An antibody Fv against a PhnA domain-containing protein

The binder covered a surface of lysine-rich loops and neighbouring strands, interspersed with hydrophobic side chains, on a PhnA domain-containing protein from Lactobacillales. Every structure and outcome here was computed, and no binding was measured.

Target sequence: MRCNDELKIYDCLGNRLYNGDDVLVTKGLKIKGTQKKLKKGEKLKNIKLNEGIFSIRCHIEGIGVIEMKAESLRKLR

Starting Fv: VH: EVQLVESGGGLVQPGGSLRLSCAASGFTLREYLIHWVRQAPGKGLEWVAYINPSNGYTYYADSVKGRFTISADTSKNTAYLQMNSLRAEDTAVYYCARGVIVLYSDDDVIDYWGQGTLVTVSS VL: DIQMTQSPSSLSASVGDRVTITCRASQSISSALAWYQQKPGKAPKLLIYSASSLRSGVPSRFSGSRSGTDFTLTISSLQPEDFATYYCQQGKGDLYTFGQGTKVEIK

In silico complex, binder last:
Amino acid sequence: MRCNDELKIYDCLGNRLYNGDDVLVTKGLKIKGTQKKLKKGEKLKNIKLNEGIFSIRCHIEGIGVIEMKAESLRKLR
Amino acid sequence: EVQLVESGGGLVQPGGSLRLSCAASGFTLREYLIHWVRQAPGKGLEWVAYINPSNGYTYYADSVKGRFTISADTSKNTAYLQMNSLRAEDTAVYYCARGVIVLYSDDDVIDYWGQGTLVTVSS
Amino acid sequence: DIQMTQSPSSLSASVGDRVTITCRASQSISSALAWYQQKPGKAPKLLIYSASSLRSGVPSRFSGSRSGTDFTLTISSLQPEDFATYYCQQGKGDLYTFGQGTKVEIK
Repeated sequence: MRCNDELKIYDCLGNRLYNGDDVLVTKGLKIKGTQKKLKKGEKLKNIKLNEGIFSIRCHIEGIGVIEMKAESLRKLR
Repeated sequence: EVQLVESGGGLVQPGGSLRLSCAASGFTLREYLIHWVRQAPGKGLEWVAYINPSNGYTYYADSVKGRFTISADTSKNTAYLQMNSLRAEDTAVYYCARGVIVLYSDDDVIDYWGQGTLVTVSS
Repeated sequence: DIQMTQSPSSLSASVGDRVTITCRASQSISSALAWYQQKPGKAPKLLIYSASSLRSGVPSRFSGSRSGTDFTLTISSLQPEDFATYYCQQGKGDLYTFGQGTKVEIK
């Protein structure tokens, strides 16, 4: 049986996040393991809720999987 | 379970070469950074290199740059450290470890370590 | 290059003692500091990340703090299983640096 309590994770504005949501990055950031930098307002697609060290995971082609704090994100409608 | 298992250590003469393997299980290698960290007998930890297996991006400590090559085979879920032109000061236990890529680079962590493989460089 | 100066190199303490270990970064690393425990013959184990965040499964007697470039690991009540060497590690940018370690011995 999946003893599953739904992860309750909220973006920087208090909007609840779910698997599959799209979000915006709220700050410009350099990402380790690549020469790329995410810009403020850049869209990250298809996020996953994560029980690991940070609450959100997102796979980005050419970069890999990034974990992040939900407070750094803004949900798209 | 996240596990990393190093292999390939042994005794080698100065100037020789050795290839270490890091077999990963319980996670997909392509999703994380893989680090090598070494520890000389009785000494502290020294970071050696990392690879992003998703794109092949690598970084090396100055002490090994030009002599060591880190690589990954995502189809085998395994990373490698090719060590050439070995010196006595390369004698150490070599650990592979998993690194989490975070949105803020300030939060990057090394969260799981293997048990290490001993490399001895001696005449 | 960022240097991490860890102190003390070793200490002896009794079960129940409060133990404090410090690391100083040679320049600002924000909160990009982790603490590791290494027992003899074993791999290091992550205790604390982001200077003060306790990893799941680590006993609450461990805590970390930051004041500027000074970072502290505290064990509030030392237990026999806390005999180990402790390392700080910074990972700002693409380079990683460990402190030289602190060996904690139980009296």

Numbering is sequential within each chain and follows no antibody scheme. At the start, heavy-chain CDR-H3 paired its backbone with the strand at target Glu67 and lay against target Ile53, Phe54 and Met68. CDR-H2 covered the loop around target Gly33, CDR-H1 reached target Arg57, and light-chain CDR-L3 hydrogen-bonded to target Lys32. Each variant was compared with the parent sequence, meaning the best design up to that point.

1. Heavy-chain Val102Thr, in CDR-H3, gave a predicted gain. Like valine, threonine rested against target Phe54, but it added a hydrogen bond to the backbone of target Glu67, and its own backbone paired with target Lys32. A hydroxyl on a side chain of nearly the same shape probably suited this partly polar site. Elsewhere, heavy-chain Tyr32 gained a hydrogen bond to target Arg57, while heavy-chain Tyr50, Asn52 and Leu103 lost bonds to the target backbone. The swap was carried forward.

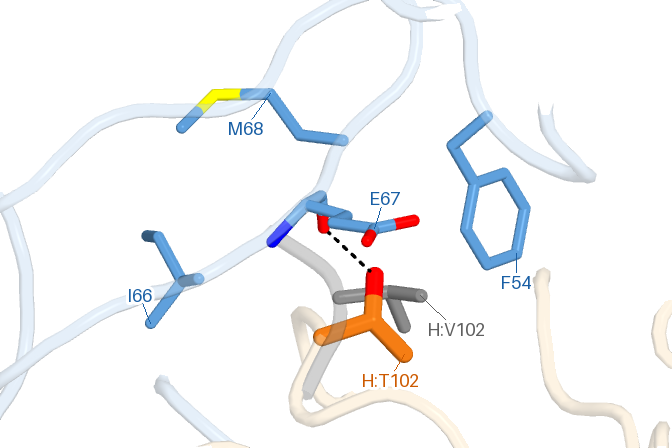
Heavy-chain Val102Thr is shown with the old side chain gray, the new one orange, and target Phe54, Ile66, Glu67 and Met68 blue. The close-ups each come from a single predicted structure, whose polar contacts are dashed; only those that persist from model to model count as bonds in the text.

2. Heavy-chain Asp107Trp + light-chain Ser50Asp ranked worse. The CDR-H3 aspartate had lain against target Phe54 and formed a salt bridge with target Lys69, whereas tryptophan only grazed target Lys32. In CDR-L2, the new aspartate replaced serine's hydrogen bond to target Lys69 with a salt bridge. Heavy-chain Asp108 also lost its bridge to target Lys32. Moving the acid between chains apparently did not make up for the CDR-H3 losses, though neither swap was tested alone.

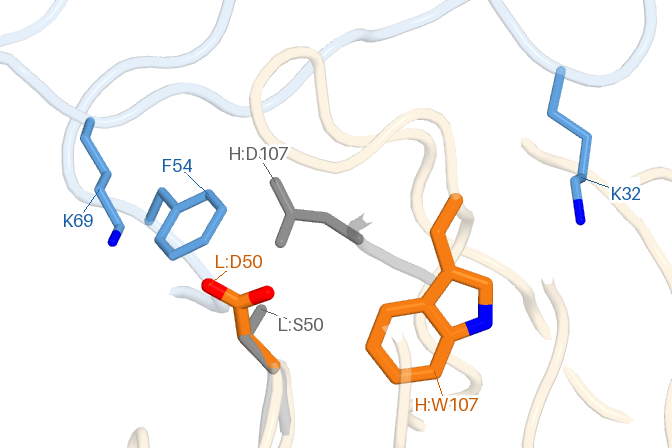
Heavy-chain Asp107Trp + light-chain Ser50Asp appear near target Lys32, Phe54 and Lys69, with the old binder laid onto the new pose.

3. Heavy-chain Val109Pro left the ranking about the same. Valine at this CDR-H3 position had touched target Ile53, and proline touched both that residue and target Phe54. Either small nonpolar side chain seemed adequate for the patch, and the parent sequence kept valine.

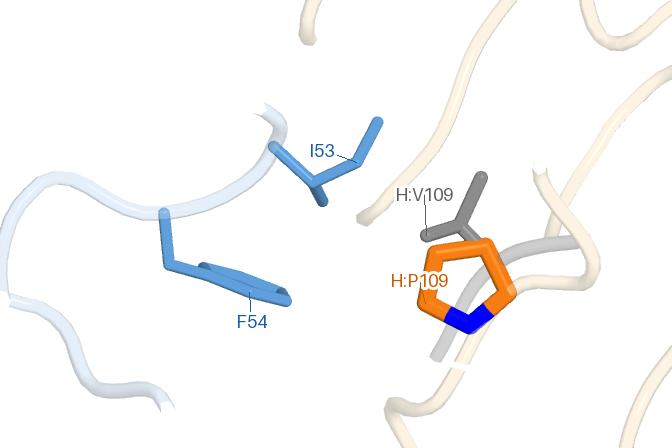
Heavy-chain Val109Pro is shown beside target Ile53 and Phe54.

4. For light-chain Ser50Glu, the predicted effect was negative. Glutamate formed a salt bridge with target Lys69 in place of serine's hydrogen bond, but heavy-chain Asp107 lost its own bridge to that lysine. The acids may have competed for the same positive charge, so that the new one brought a desolvation cost without a net gain in pairing.

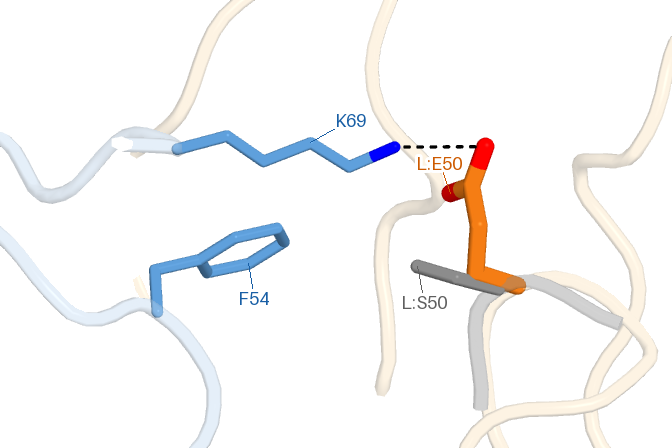
Light-chain Ser50Glu is shown with target Phe54 and Lys69.

5. Heavy-chain Val100Pro + Asp108Ser ranked better. Within CDR-H3, proline kept valine's contacts with target Phe54 and Glu67, while serine offered target Lys32 a hydrogen bond in place of aspartate's packing and salt bridge. Proline may have steadied the loop, and a neutral serine may have been easier to bury, but their contributions could not be separated. Both swaps entered the parent sequence.

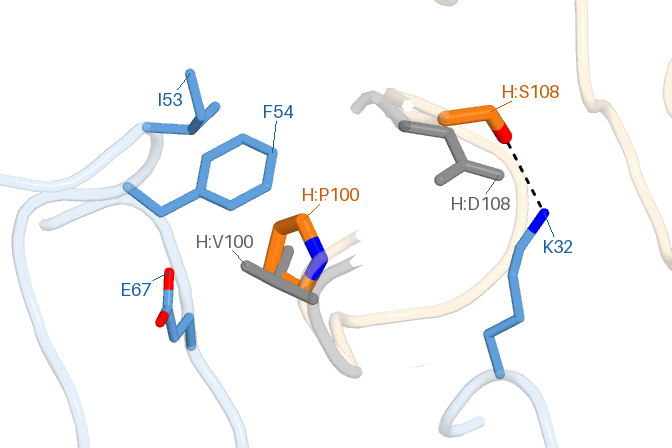
Heavy-chain Val100Pro + Asp108Ser appear with target Lys32, Ile53, Phe54 and Glu67.

6. Heavy-chain Thr102His made little predicted difference. Histidine preserved the backbone pairing with target Lys32 and the contact with target Phe54, but lacked threonine's bond to the target Glu67 backbone. Both it and light-chain Tyr96 now pressed against target Lys32, which may have compensated. Threonine stayed.

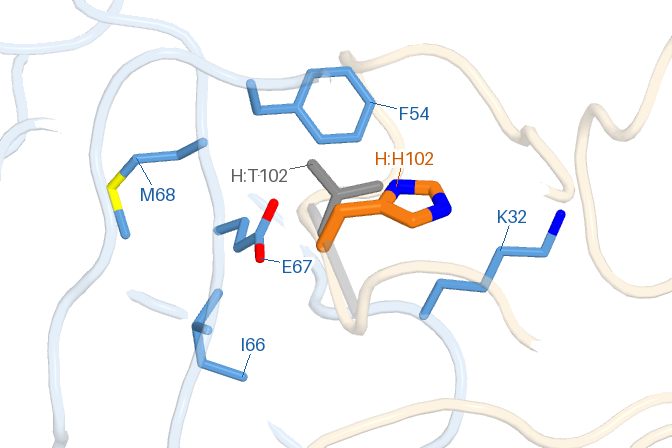
Heavy-chain Thr102His is drawn among target Lys32, Phe54, Ile66, Glu67 and Met68.

7. Heavy-chain Thr102Leu produced a predicted loss. Leucine lay against target Phe54 and Glu67, but its side chain could not hydrogen-bond to the latter's backbone. Heavy-chain Leu103 regained backbone pairing with target Glu67, and heavy-chain Tyr104 shifted from target Lys30 and Lys32 toward target Lys27 and Leu29. With valine and leucine both below threonine, and histidine level with it, the position appeared to prefer some polarity.

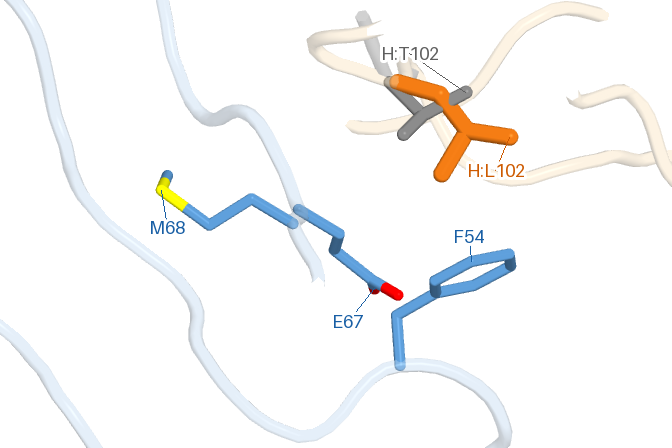
Heavy-chain Thr102Leu is shown near target Phe54, Glu67 and Met68.

8. With light-chain Tyr96Phe, in CDR-L3, the ranking held steady. Tyrosine had only brushed target Lys32 in the parent sequence, and phenylalanine made no consistent contact, so the hydroxyl probably contributed little at this stage. Heavy-chain Leu33 and Asp111 lost contact with target Lys32 and Ile53, respectively, without evident cost. The swap was not kept.

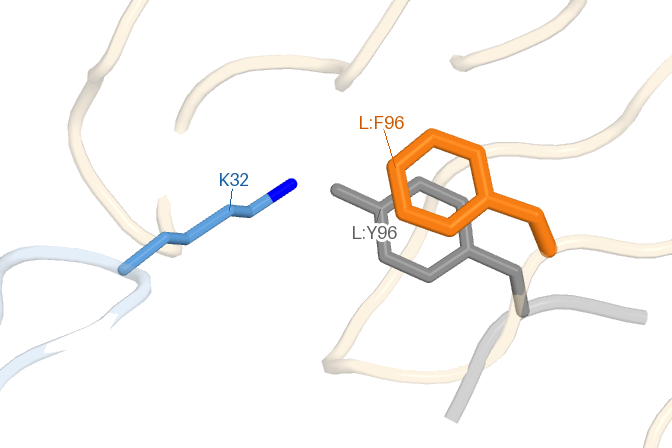
Light-chain Tyr96Phe is shown beside target Lys32.

9. Heavy-chain Tyr32Arg + Tyr57Thr had a negative predicted effect. The CDR-H1 tyrosine had hydrogen-bonded to target Arg57. Its replacement formed a salt bridge with target Glu67 but also brought a positive charge close to target Arg57. In CDR-H2, threonine maintained tyrosine's contact with target Gly33. Repulsion between the arginines was a plausible cause, although the smaller CDR-H2 side chain could also have contributed.

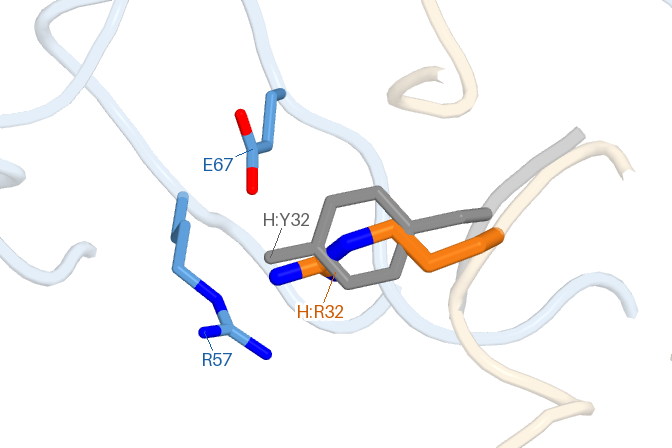
Heavy-chain Tyr32Arg appears with target Arg57 and Glu67.

10. Heavy-chain Ser54Pro ranked about level with the parent sequence. This CDR-H2 serine had made only glancing contact with target Ile63, and proline had no lasting partner. The position seemed peripheral enough to accept a rigid residue without benefit, and serine was retained.

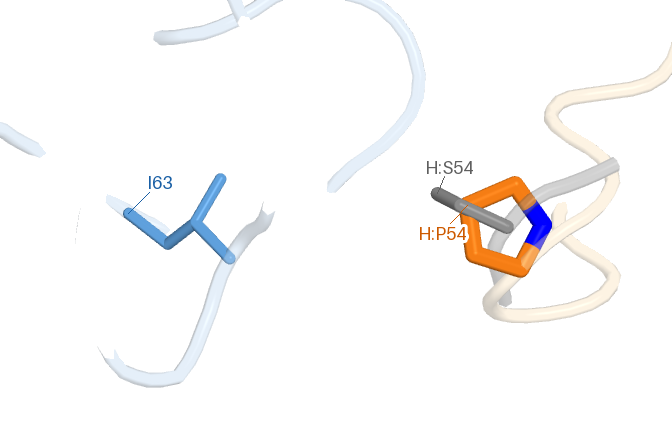
Heavy-chain Ser54Pro is drawn near target Ile63.

11. Heavy-chain Ile101Leu, in CDR-H3, ranked worse. Backbone pairing with target Glu67 persisted, and leucine added packing against target Ile31, Lys32 and the stretch from Ile63 to Ile66. CDR-H2 also gained hydrogen bonds to the target backbone. However, heavy-chain Thr102 lost its bond to the target Glu67 backbone. Isoleucine's beta branching favors an extended conformation and may have positioned that neighbour, but the contacts alone did not explain the loss.

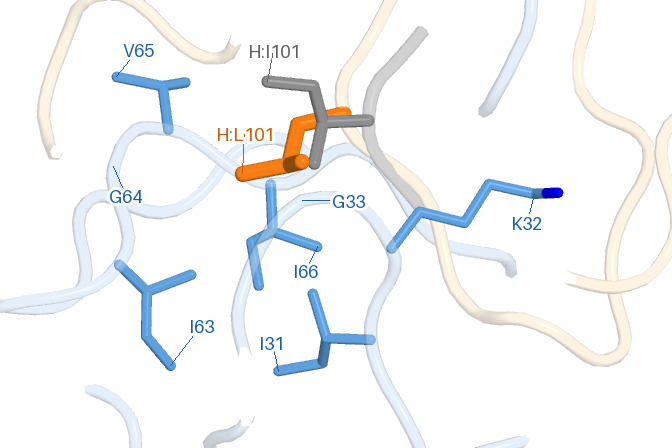
Heavy-chain Ile101Leu is shown with target Ile31 to Gly33 and Ile63 to Ile66.

12. For heavy-chain Tyr104His, the predicted effect was neutral. The CDR-H3 tyrosine had lain along target Lys30, Ile31 and Lys32, pairing its backbone with the first of these. Histidine instead touched target Leu29 and hydrogen-bonded to target Ser72. Heavy-chain Leu103 gained contact with target Ile66, and the heavy-chain Ser105 backbone bonded to target Lys32. The arrangements seemed comparable, and tyrosine remained.

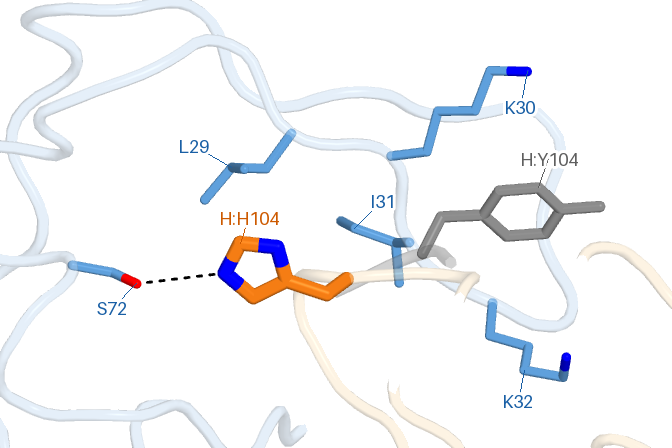
Heavy-chain Tyr104His appears alongside target Leu29 to Lys32 and Ser72.

13. Heavy-chain Tyr57Glu + light-chain Tyr49Val brought a predicted loss. In CDR-H2, glutamate touched target Thr34 where tyrosine had covered target Gly33. In the light-chain framework, valine still met target Ile53 but lacked the hydroxyl to bond with its backbone. CDR-H3 contacts also rearranged: heavy-chain Thr102 lost its bonds to target Lys32 and Glu67, while heavy-chain Leu103 paired with the latter. Either tyrosine may have helped seat the binder.

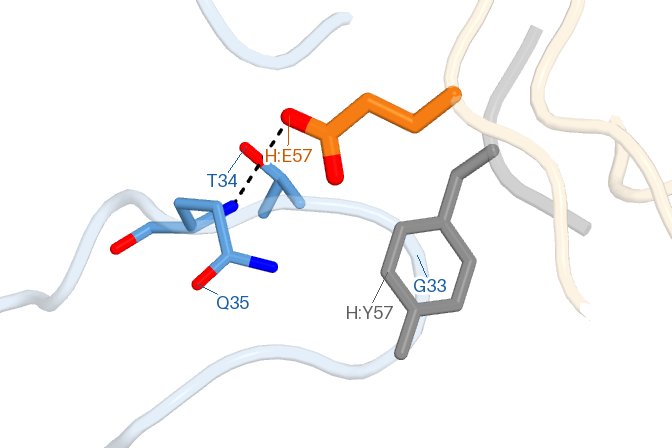
Heavy-chain Tyr57Glu is shown beside target Gly33, Thr34 and Gln35.

14. Heavy-chain Tyr32Asn yielded neither a predicted gain nor a loss. The shorter side chain gave up the hydrogen bond to target Arg57 and found no steady replacement, while heavy-chain Asp106 gained a bond to the target Lys69 backbone. Tyrosine's bond thus appeared dispensable or readily offset. The parent sequence was unchanged.

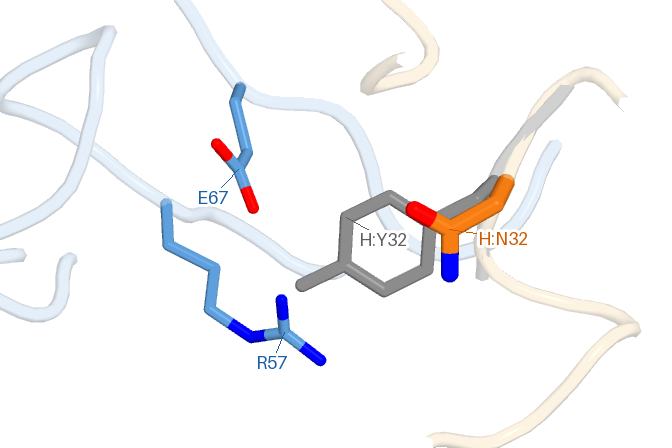
Heavy-chain Tyr32Asn is drawn with target Arg57 and Glu67.

15. Light-chain Ser50Met had a positive predicted effect. Serine's hydrogen bond to target Lys69 gave way to faint contacts with target Ile53, Phe54 and Lys69. Heavy-chain Asp106 gained a salt bridge to target Lys69 and light-chain Tyr96 a hydrogen bond to target Lys32, while heavy-chain Asp111 lost contact with target Ile53. Flexible, uncharged methionine may have suited the edge of the hydrophobic patch while leaving target Lys69 to a CDR-H3 acid, so the benefit could have been largely indirect. The swap was adopted.

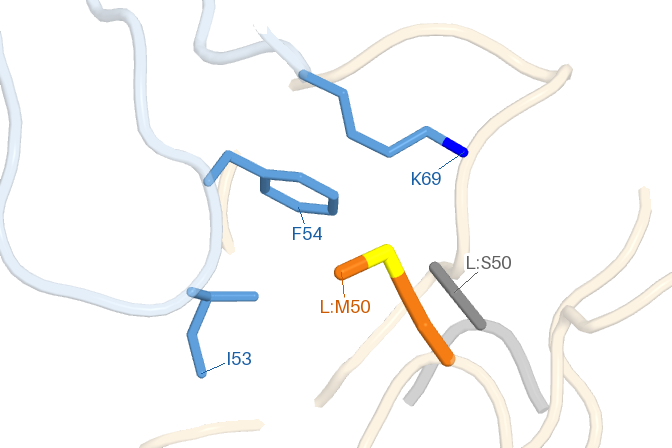
Light-chain Ser50Met is shown near target Ile53, Phe54 and Lys69.

16. Heavy-chain Arg30Ser + light-chain Met50Ser ranked worse. Neither residue at the CDR-H1 position made steady contact, and the restored CDR-L2 serine only skimmed target Lys69. Light-chain Tyr96 lost its bond to target Lys32, although heavy-chain Ile101 gained packing against target Ile66 and heavy-chain Asp107 bridged to target Lys69. Given variant 15, removing methionine was the likelier cause, but an effect of the heavy-chain swap could not be excluded.

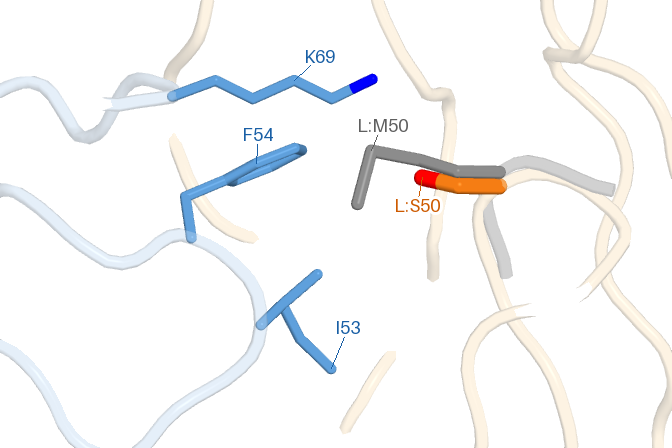
Light-chain Met50Ser appears with target Ile53, Phe54 and Lys69.

The best design overall was variant 15, which carried heavy-chain Val100Pro + Val102Thr + Asp108Ser and light-chain Ser50Met. It ranked far better than the starting Fv, and its interface was predicted with confidence.

Final Fv: VH: EVQLVESGGGLVQPGGSLRLSCAASGFTLREYLIHWVRQAPGKGLEWVAYINPSNGYTYYADSVKGRFTISADTSKNTAYLQMNSLRAEDTAVYYCARGPITLYSDDSVIDYWGQGTLVTVSS VL: DIQMTQSPSSLSASVGDRVTITCRASQSISSALAWYQQKPGKAPKLLIYMASSLRSGVPSRFSGSRSGTDFTLTISSLQPEDFATYYCQQGKGDLYTFGQGTKVEIK

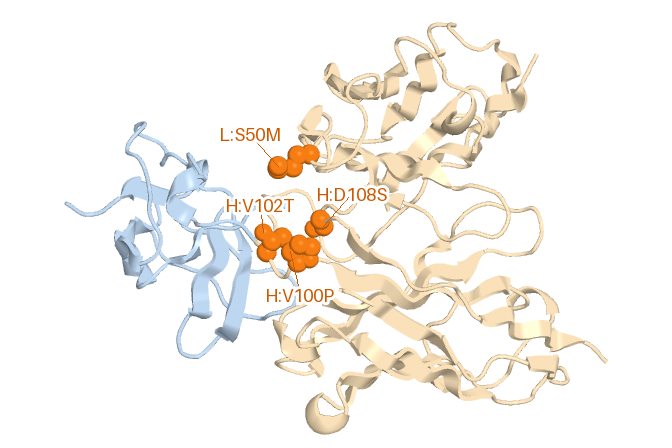
The whole final complex is shown with the target pale blue, the binder pale orange, and side chains that differ from the start as orange spheres.

The predictions favored an interface carried by heavy-chain CDR-H3, with backbone pairing to target Glu67 and to the loop at target Lys30 and Lys32. On the heavy chain, they preferred isoleucine over leucine at 101, a polar threonine or histidine at 102, and proline at 100 together with serine at 108. Valine or proline served at heavy-chain 109, against target Ile53. The final model also placed heavy-chain Leu103 against target Leu29, Ile31 and Met68, and paired heavy-chain Glu31 and Asp106 with target Arg57 and Lys69, respectively, although none of these binder residues was varied. On the light chain, the predictions favored methionine at 50, with the CDR-L3 backbone and Tyr96 hydrogen-bonding to target Lys32.

They disfavored leucine at heavy-chain 101 or 102 and an acid at light-chain 50. On the weaker evidence of paired swaps, they also argued against a positive charge near target Arg57, tryptophan at heavy-chain 107, and replacing heavy-chain Tyr57 or light-chain Tyr49. Extra packing or a new salt bridge was not enough for a predicted gain, particularly when it displaced an existing polar contact of CDR-H3.